Researcher: The site on this target, a DUF2247 family protein from Bacillales, mixes charged side chains with greasy ones. A binder has to cover that surface while compensating any polar groups it takes out of water. Ours is a helical minibinder of 65 residues.

The target sequence is: MYKTEIITKNGFDCNWSTLFIGRQFNLISALEVTNYAVKYLENNPNANNELMLELAWEQEEVKVDNILESITSDSSSEDMKREYHKWLYSTVKETYSHSSDEDIFEEIENIFSIFNTPENMYDFFRKVSDAFYYPHDSKNTIKELVEEFLETEKELIFK

The starting design is: STPAERSAEIRQLIADNQAGFNRTIRAEKAANGGRISAARYEEVRRAYRADFAKLFERFVEKYSQ

Here is the predicted structure of the unmutated complex.
């Protein structure tokens, strides 16, 4: 599992919808959500935010997810799509930054599975697979493919 | 105090309150054949949440000056 730091270290804003999408794809623990809620309360001490107080206190994963869903109920589909792309960008970048050349294909395959085989990743995944198994026939290095994919995802975050 | 010390303190307040809630639920289950009604569970939960909200208000007052 990840920490919300992989979002913020790329300069992306981490908000309640970021957390919700992170939970939807099992990218962060319920504890990461409650830790975020604690930090939020420390920085926003007005006690009229009953859901955030409840979230900071909650111990049960299902209840954490239900409270978080309530906090984000007014978020648009477009907002949620943006948060999805923040996670996809950040997980691919984190994985690439820490993976060996030997492990990189398996790790990208794991990301593809985590995000439920997303269509926007099909071309990228195929190209990385080709470059990994047939490097002498590949037009691009894995590094170049990752950088191209990340640039495309970044455009979708800031669109 | 430092930001790390304040964060540790609020986490301890939460942990202590959660432990109290868990002990109360266990005690009520033990007194009722290993069961607690959903209505009673939520009543106890609301009471401990309300107590936490009061503790948080005192925490804020202590460190917001």
């Amino acid at each position: 599992m990840y920490k919300t730091e992989i979002i913020t270290k790329n300069g992306f804003d981490c908000n309640w919808s970021t957390l919700f999408i992170g939970r939807q794809f099992n990218l962060i623990s319920a504890l990461e959500v409650t830790n975020y809620a604690v930090k939020y309360l420390e920085n926003n001490p007005n006690a009229n935010n009953e859901l955030m107080l409840e979230l900071a206190w909650e111990q049960e994963e299902v209840k954490v997810d239900n409270i978080l869903e309530s906090i984000t109920s007014d978020s648009s589909s477009e907002d949620m799509k943006r948060e999805y792309h923040k996670w996809l960008y950040s997980t691919v970048k984190e994985t690439y930054s820490h993976s060996s050349d030997e492990d990189i294909f398996e790790e990208i395959e794991n990301i593809f599975s985590i995000f439920n085989t997303p269509e926007n990743m099909y071309d990228f995944f195929r190209k990385v697979s080709d470059a990994f198994y047939y490097p002498h026939d590949s037009k691009n290095t894995i590094k170049e493919l990752v950088e191209e994919f990340l640039e495309t995802e970044k455009e979708l975050i800031f669109k | 105090s430092t930001p790390a010390e304040r964060s540790a303190e609020i986490r301890q307040l939460i942990a202590d309150n959660q432990a109290g809630f868990n002990r109360t639920i266990r005690a009520e289950k033990a007194a009722n054949g290993g069961r607690i009604s959903a209505a009673r569970y939520e009543e106890v939960r609301r009471a401990y949440r309300a107590d936490f909200a009061k503790l948080f208000e005192r925490f804020v007052e202590k460190y917001s000056q």

Modeller: Every structure and binding outcome here comes from prediction, and none is measured. Each mutant is compared with the working design, the best so far.

Researcher: What does R49L do in the binder's second helix?

Modeller: Predicted binding is greatly improved. The starting design has no reliable placement on the target, whereas L49 rests against the target's E54 and W57. A compact hydrophobic side chain probably suits the tryptophan ring and the glutamate's carbon stem better than a long, charged arginine. This mutant becomes the working design.

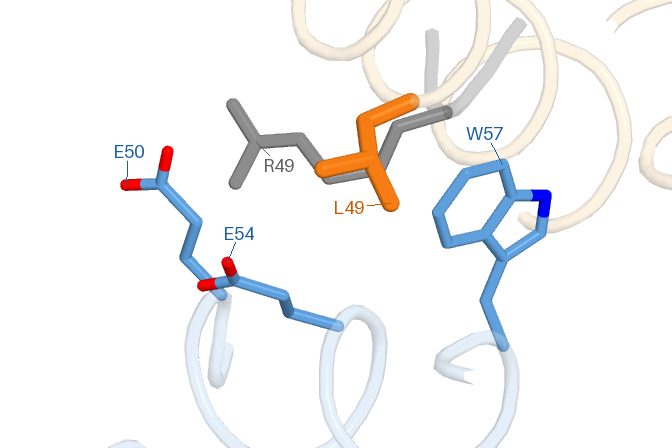
R49L beside target E50, E54 and W57, with the old side chain gray, the new one orange and target residues blue. Dashes in these pictures mark polar contacts in a single prediction; the text counts only contacts that most of the models share.

Researcher: What about R11L, N17F, F21T and F52I together?

Modeller: Computed binding goes down sharply, and no dependable pose remains. In the working design, R11 hydrogen-bonds to target N35 and lies against V38. Binder N17, F21 and F52 all touch target W57, with N17 also hydrogen-bonding to it. Disturbing the tryptophan's surroundings may be costly, but no single substitution can be blamed.

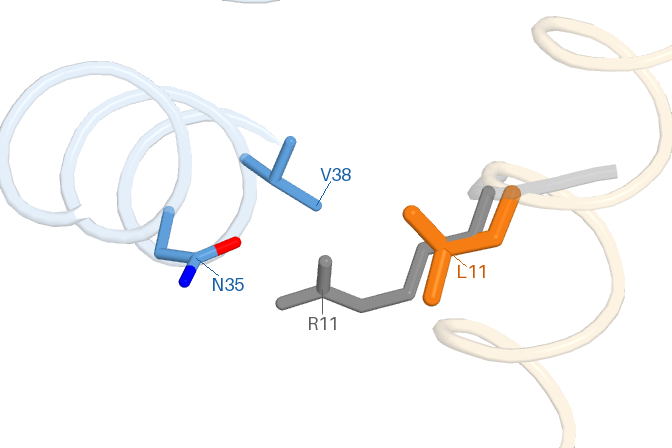
R11L near target N35 and V38, with the mutant laid onto the earlier design's pose.

Researcher: And Y41F with R45H?

Modeller: The pair is predicted to weaken binding greatly, leaving the placement uncertain. Binder Y41 hydrogen-bonds to target E60, while binder R45 forms salt bridges with target E54 and E58 and leans on W57. Phenylalanine lacks the hydroxyl, and histidine, shorter and mostly neutral, is probably a poor partner for those glutamates.

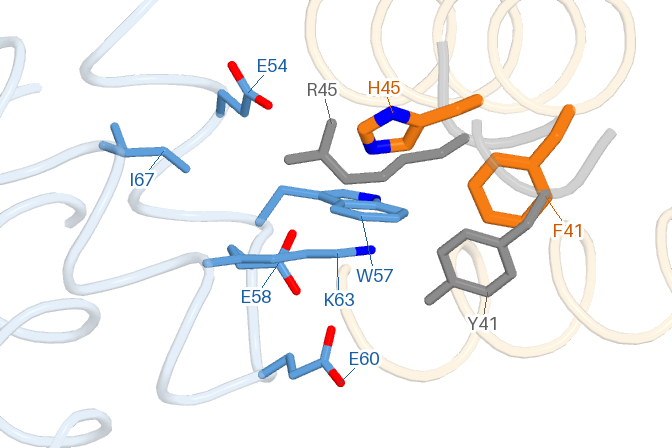
R45H and Y41F with target E54, W57, E58 and E60.

Researcher: How does S64Q fare, in the binder's terminal loop?

Modeller: Predicted binding is essentially unchanged. Serine only grazes target N46, and the longer glutamine hydrogen-bonds to it. Such a bond may merely replace one with water. The working design keeps S64.

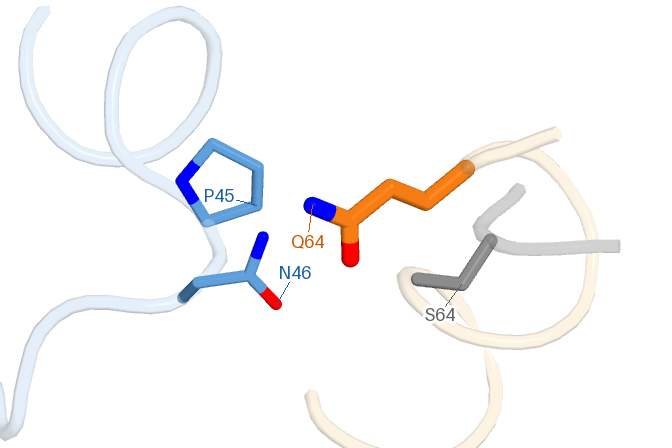
S64Q beside target P45 and N46.

Researcher: What happens with E42F and F56L?

Modeller: They are expected to reduce affinity substantially, and the binder has no clear position. Its E42 makes only slight contact with target K63, but its F56 sits against target L41 and L53. Leucine may cover that hydrophobic patch less well than a ring, though the pair does not isolate this.

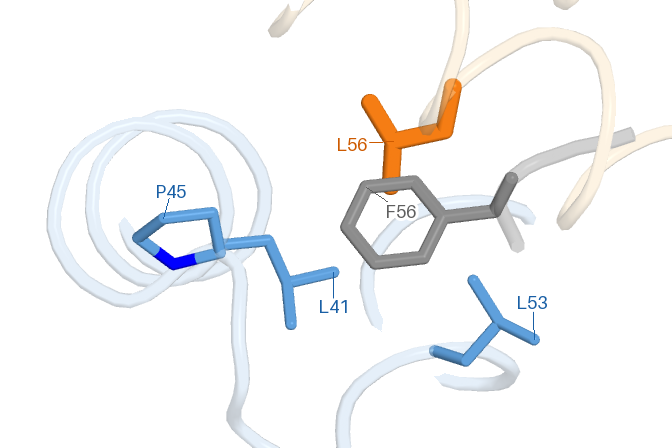
F56L with target L41, P45 and L53.

Researcher: And N17D, E42D, F56K and V60M?

Modeller: Predicted binding is greatly reduced, again without a trustworthy pose. The original residues meet target W57, K63, the L41 and L53 patch, and P45, respectively. Putting a charged lysine against leucines is a plausible cost, but the other substitutions could contribute.

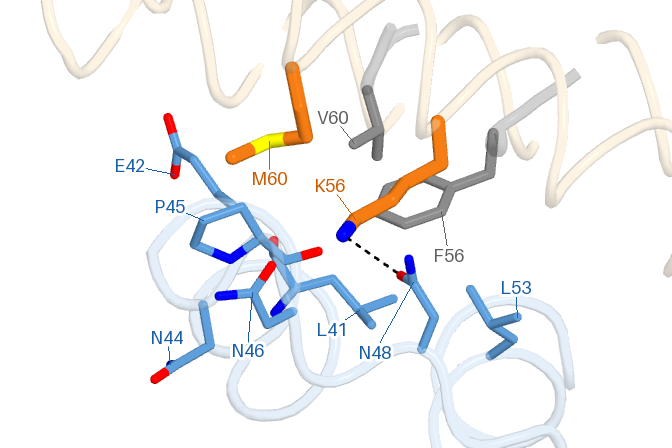
F56K and V60M near target L41, P45 and L53.

Researcher: What does Y41T do alone?

Modeller: Computed binding stays about level. Threonine gives up the hydrogen bond to target E60 and finds no lasting contact, and binder N22 loses its bond to target Q59. Neither bond seems essential, though the working design retains Y41.

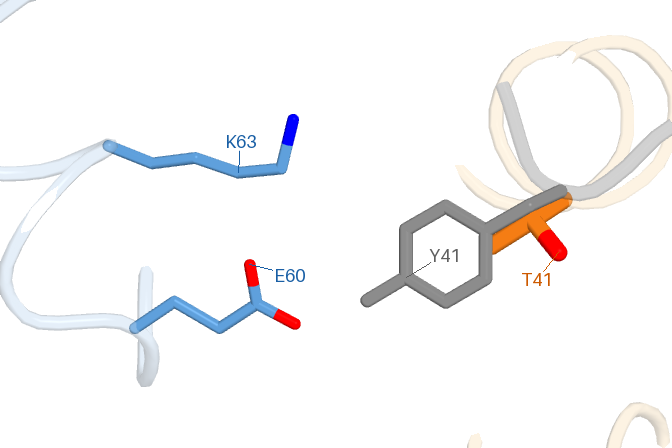
Y41T beside target E60 and K63.

Researcher: How about I14W, Q18Y, N22L and F52Y?

Modeller: This set is predicted to weaken binding severely, with no convincing placement. Binder I14 normally lies against target A56 and W57, and binder F52 against L53 and W57. The binder's Q18 hydrogen-bonds to the W57 backbone, and its N22 to target Q59. Larger rings may crowd this closely fitted region.

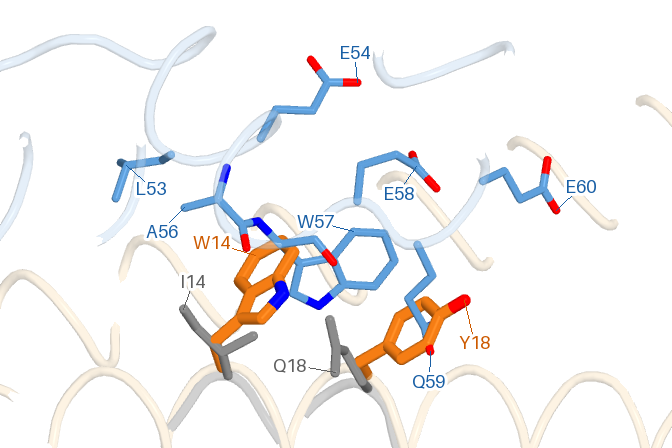
I14W and Q18Y near target A56, W57 and Q59, with the mutant laid onto the earlier design's pose.

Researcher: And N22L paired with Y41I?

Modeller: Computed binding goes down a long way. The hydrogen bonds to target Q59 and E60 vanish, and neither new side chain keeps a contact. Y41T loses both bonds without penalty, so they hardly explain this. Here binder R45 also stops resting against target E54 and K63, which may reflect a less favorable fit.

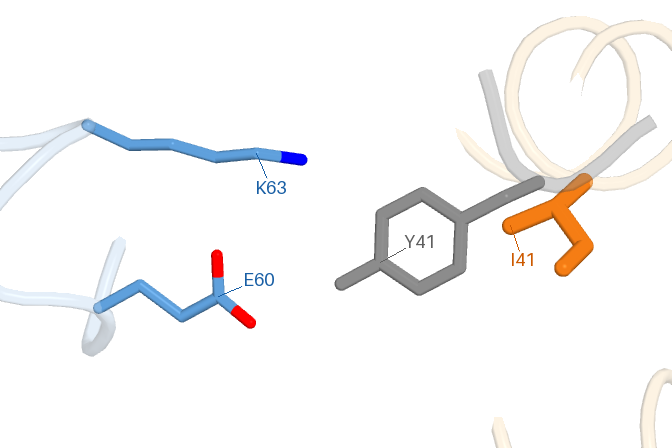
Y41I beside target E60 and K63.

Researcher: What is the effect of F21I?

Modeller: It is expected to reduce affinity. Isoleucine still touches target W57, but binder N22 loses its bond to target Q59, and binder R45 its packing against target E54. The flat phenyl ring may seat the tryptophan and nearby contacts better than a branched side chain does.

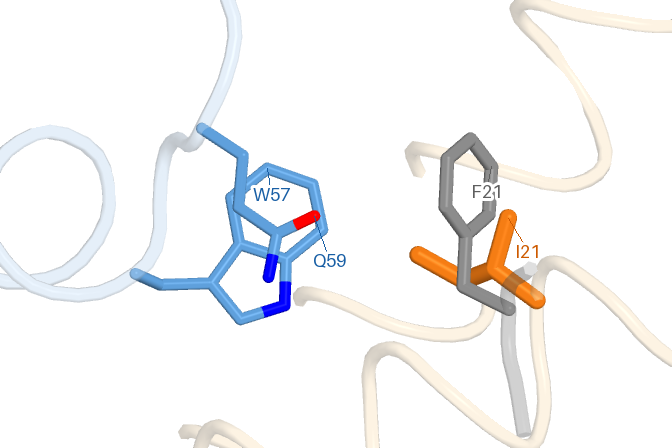
F21I with target W57 and Q59.

Researcher: What about S7H, N17G, Q18T and R45K?

Modeller: Predicted binding is much reduced. H7 keeps the hydrogen bond to target E42, and K45 the salt bridges to target E54 and E58. However, G17 and T18 no longer hydrogen-bond to target W57, and the bonds to Q59 and E60 disappear too. Binder Y48 gains contact with W57, apparently without compensating. Glycine may also destabilize the first helix.

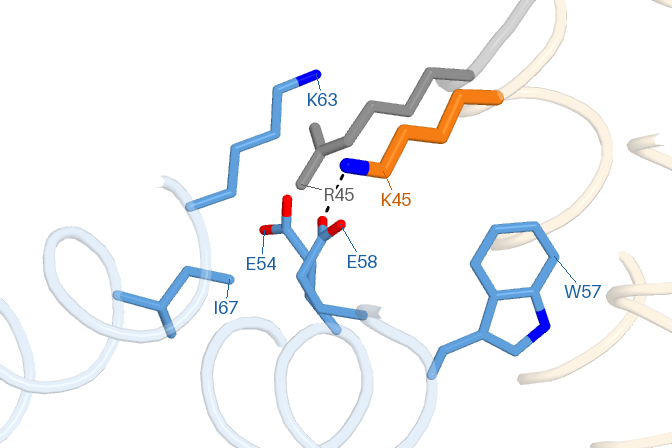
R45K among target E54, W57, E58 and K63.

Researcher: And Q18R, Y41F, F52A and F56I?

Modeller: Computed binding goes down steeply, and the pose becomes unreliable. Besides replacing the binder's hydrogen-bonding Q18 and Y41, this mutant removes the rings that cover target L41, L53 and W57. Alanine in particular could leave a gap, although its share cannot be separated.

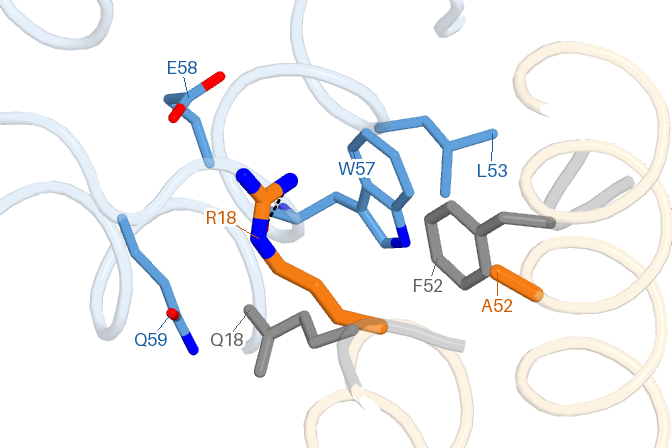
Q18R and F52A with target L53, W57 and Q59.

Researcher: What do L13I and N17S do?

Modeller: They are predicted to strengthen binding, and both enter the working design. Binder position 13 has no persistent target contact with either residue. S17 keeps the hydrogen bond to target W57 while shedding asparagine's packing against it. A smaller polar group may fit more easily, but the contacts do not clearly explain the gain.

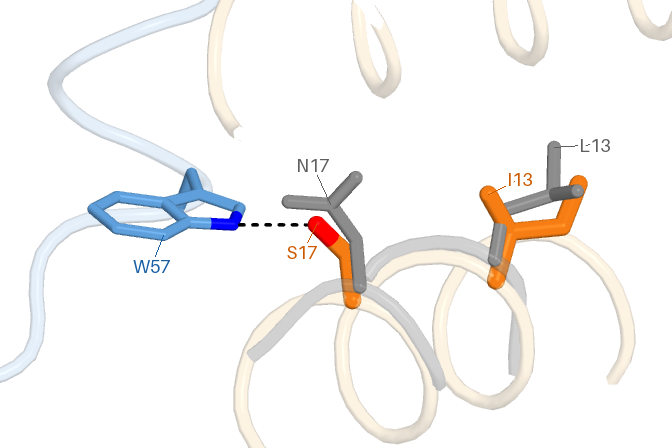
N17S and L13I shown with target W57.

Researcher: How does the binder's E42Y compare with that?

Modeller: Predicted binding is about the same. A salt bridge to target K63 gives way to tyrosine packing against it, and binder R45 no longer sits against that like-charged lysine. These effects may cancel. The working design keeps its glutamate.

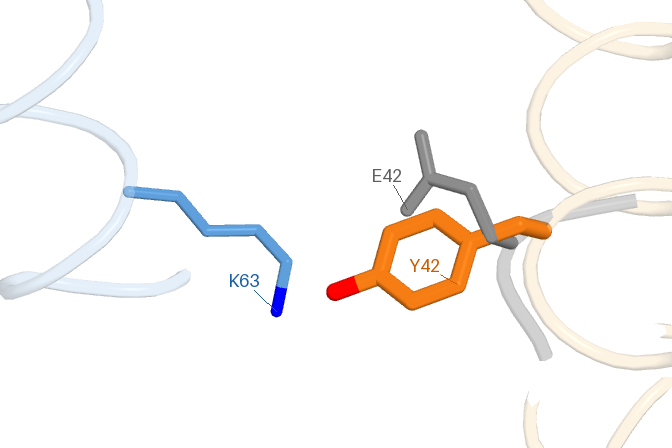
Binder E42Y beside target K63.

Researcher: What about I10L, A38E, A53M and F59W?

Modeller: Together they are expected to enhance affinity, and all are carried forward. L10 adds target L41 to isoleucine's contact with E42. M53 lies against target E50 and L53, where alanine only brushes L53. W59 newly skims target L41, E42 and P45, while binder position 38 stays out of steady contact. Binder F56 also gains target N48, though binder S7 loses its hydrogen bond to target E42. Broader nonpolar coverage is a reasonable explanation, with the credit belonging to the group.

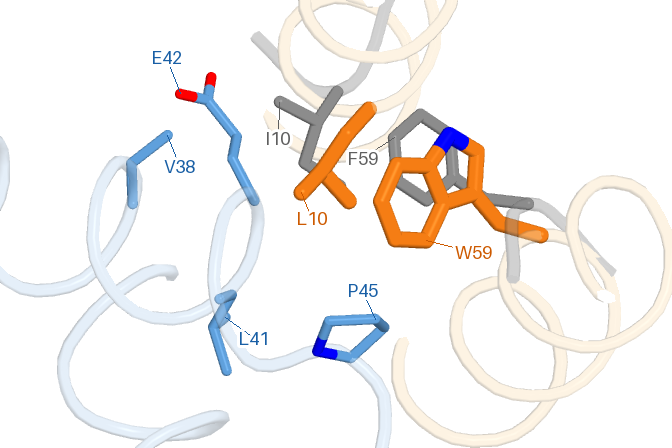
I10L and F59W near target V38, L41, E42 and P45.

Researcher: And R11W, Y41M, R45N and L49H?

Modeller: Predicted binding is sharply reduced, and the binder is modelled in a different pose. The new residues meet target F25, I114, P118 and Y122, among others. Gone are the arginines' salt bridges to target E42, E54 and E58, the tyrosine's bond to E60 and the leucine's contact with W57. Losing these together probably leaves too little to hold the original placement.

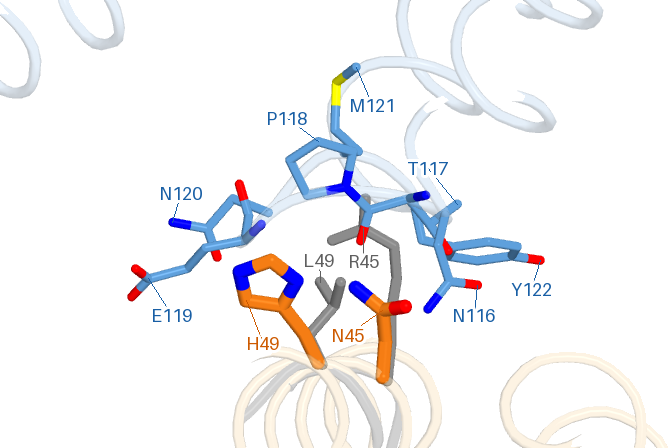
R45N and L49H near target T117, P118, E119 and Y122, with the old binder laid onto the new pose.

Researcher: What comes of L10R with W59I?

Modeller: Computed binding goes down. R10 touches target E42 but lets go of L41, and I59 loses tryptophan's light contacts. Binder F56 also leaves target N48. The binder's S7 regains its bond to target E42 and its M53 reaches target E54, yet thinner coverage around L41 may outweigh both.

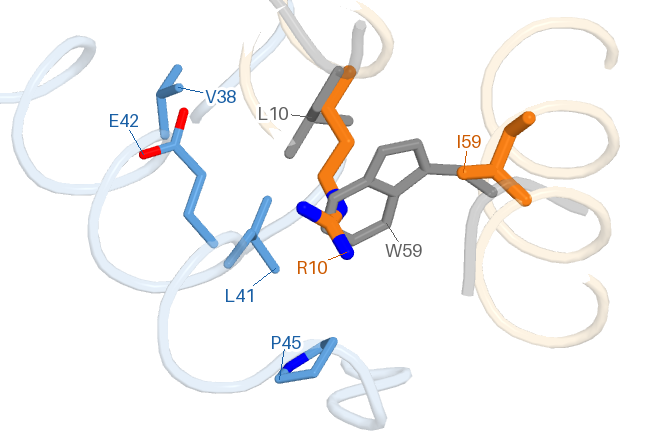
L10R and W59I near target V38, L41, E42 and P45.

Researcher: And E9D with F56Y?

Modeller: Predicted binding is practically unchanged, so neither is kept. Binder position 9 has no steady contact either way. Y56 preserves the ring against target L41 and L53, trading contact with N48 for a hydrogen bond to the L41 backbone. Binder S7 and W59 also gain interactions with target E42. Tyrosine appears tolerated, but extra contacts need not bring an advantage.

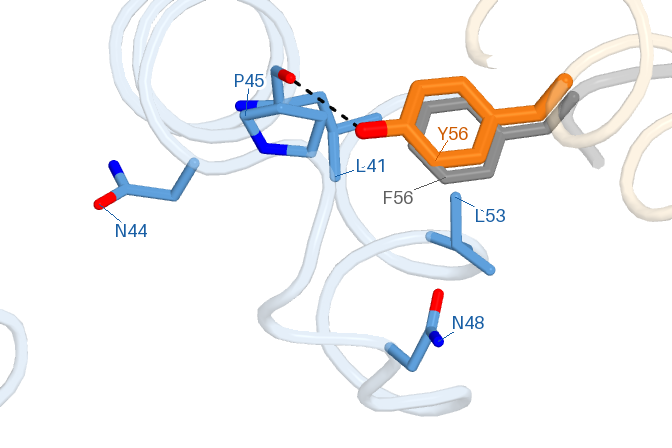
F56Y with target L41, N48 and L53.

Researcher: Which design is best overall?

Modeller: The one carrying I10L, L13I, N17S, A38E, R49L, A53M and F59W. Its predicted binding is greatly improved over the start, and its interface is modelled with confidence.

Its sequence is: STPAERSAELRQIIADSQAGFNRTIRAEKAANGGRISEARYEEVRRAYLADFMKLFERWVEKYSQ

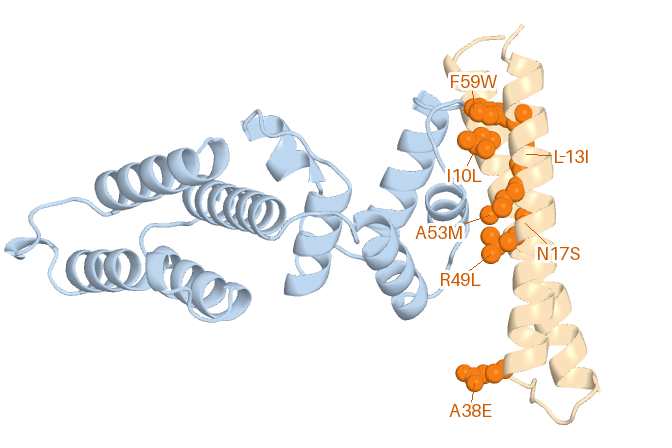
The whole final complex, with the target pale blue, the binder pale orange and side chains that differ from the start as orange spheres.

Researcher: What does this target want from a binder?

Modeller: The predictions favor a hydrophobic surround for target W57, supplied by binder L49, F21 and F52. The clearest evidence comes from single substitutions: leucine does far better than arginine at 49, and phenylalanine better than isoleucine at 21. Polar binder residues S17 and Q18 add hydrogen bonds to that same tryptophan.

They also favor covering target L41 and L53 with binder L10, M53 and an aromatic ring at 56, and pairing target glutamates with arginines, R11 with E42 and R45 with E54 and E58. These preferences rest on combined substitutions, so they are less certain.

Binder positions 41, 42 and 64 each tolerate at least one alternative. Elsewhere, the predictions argue against putting charge at 10, 49 or 56, removing the rings at 21, 52 and 56, or crowding target W57 with bulkier residues at 14, 17 and 18.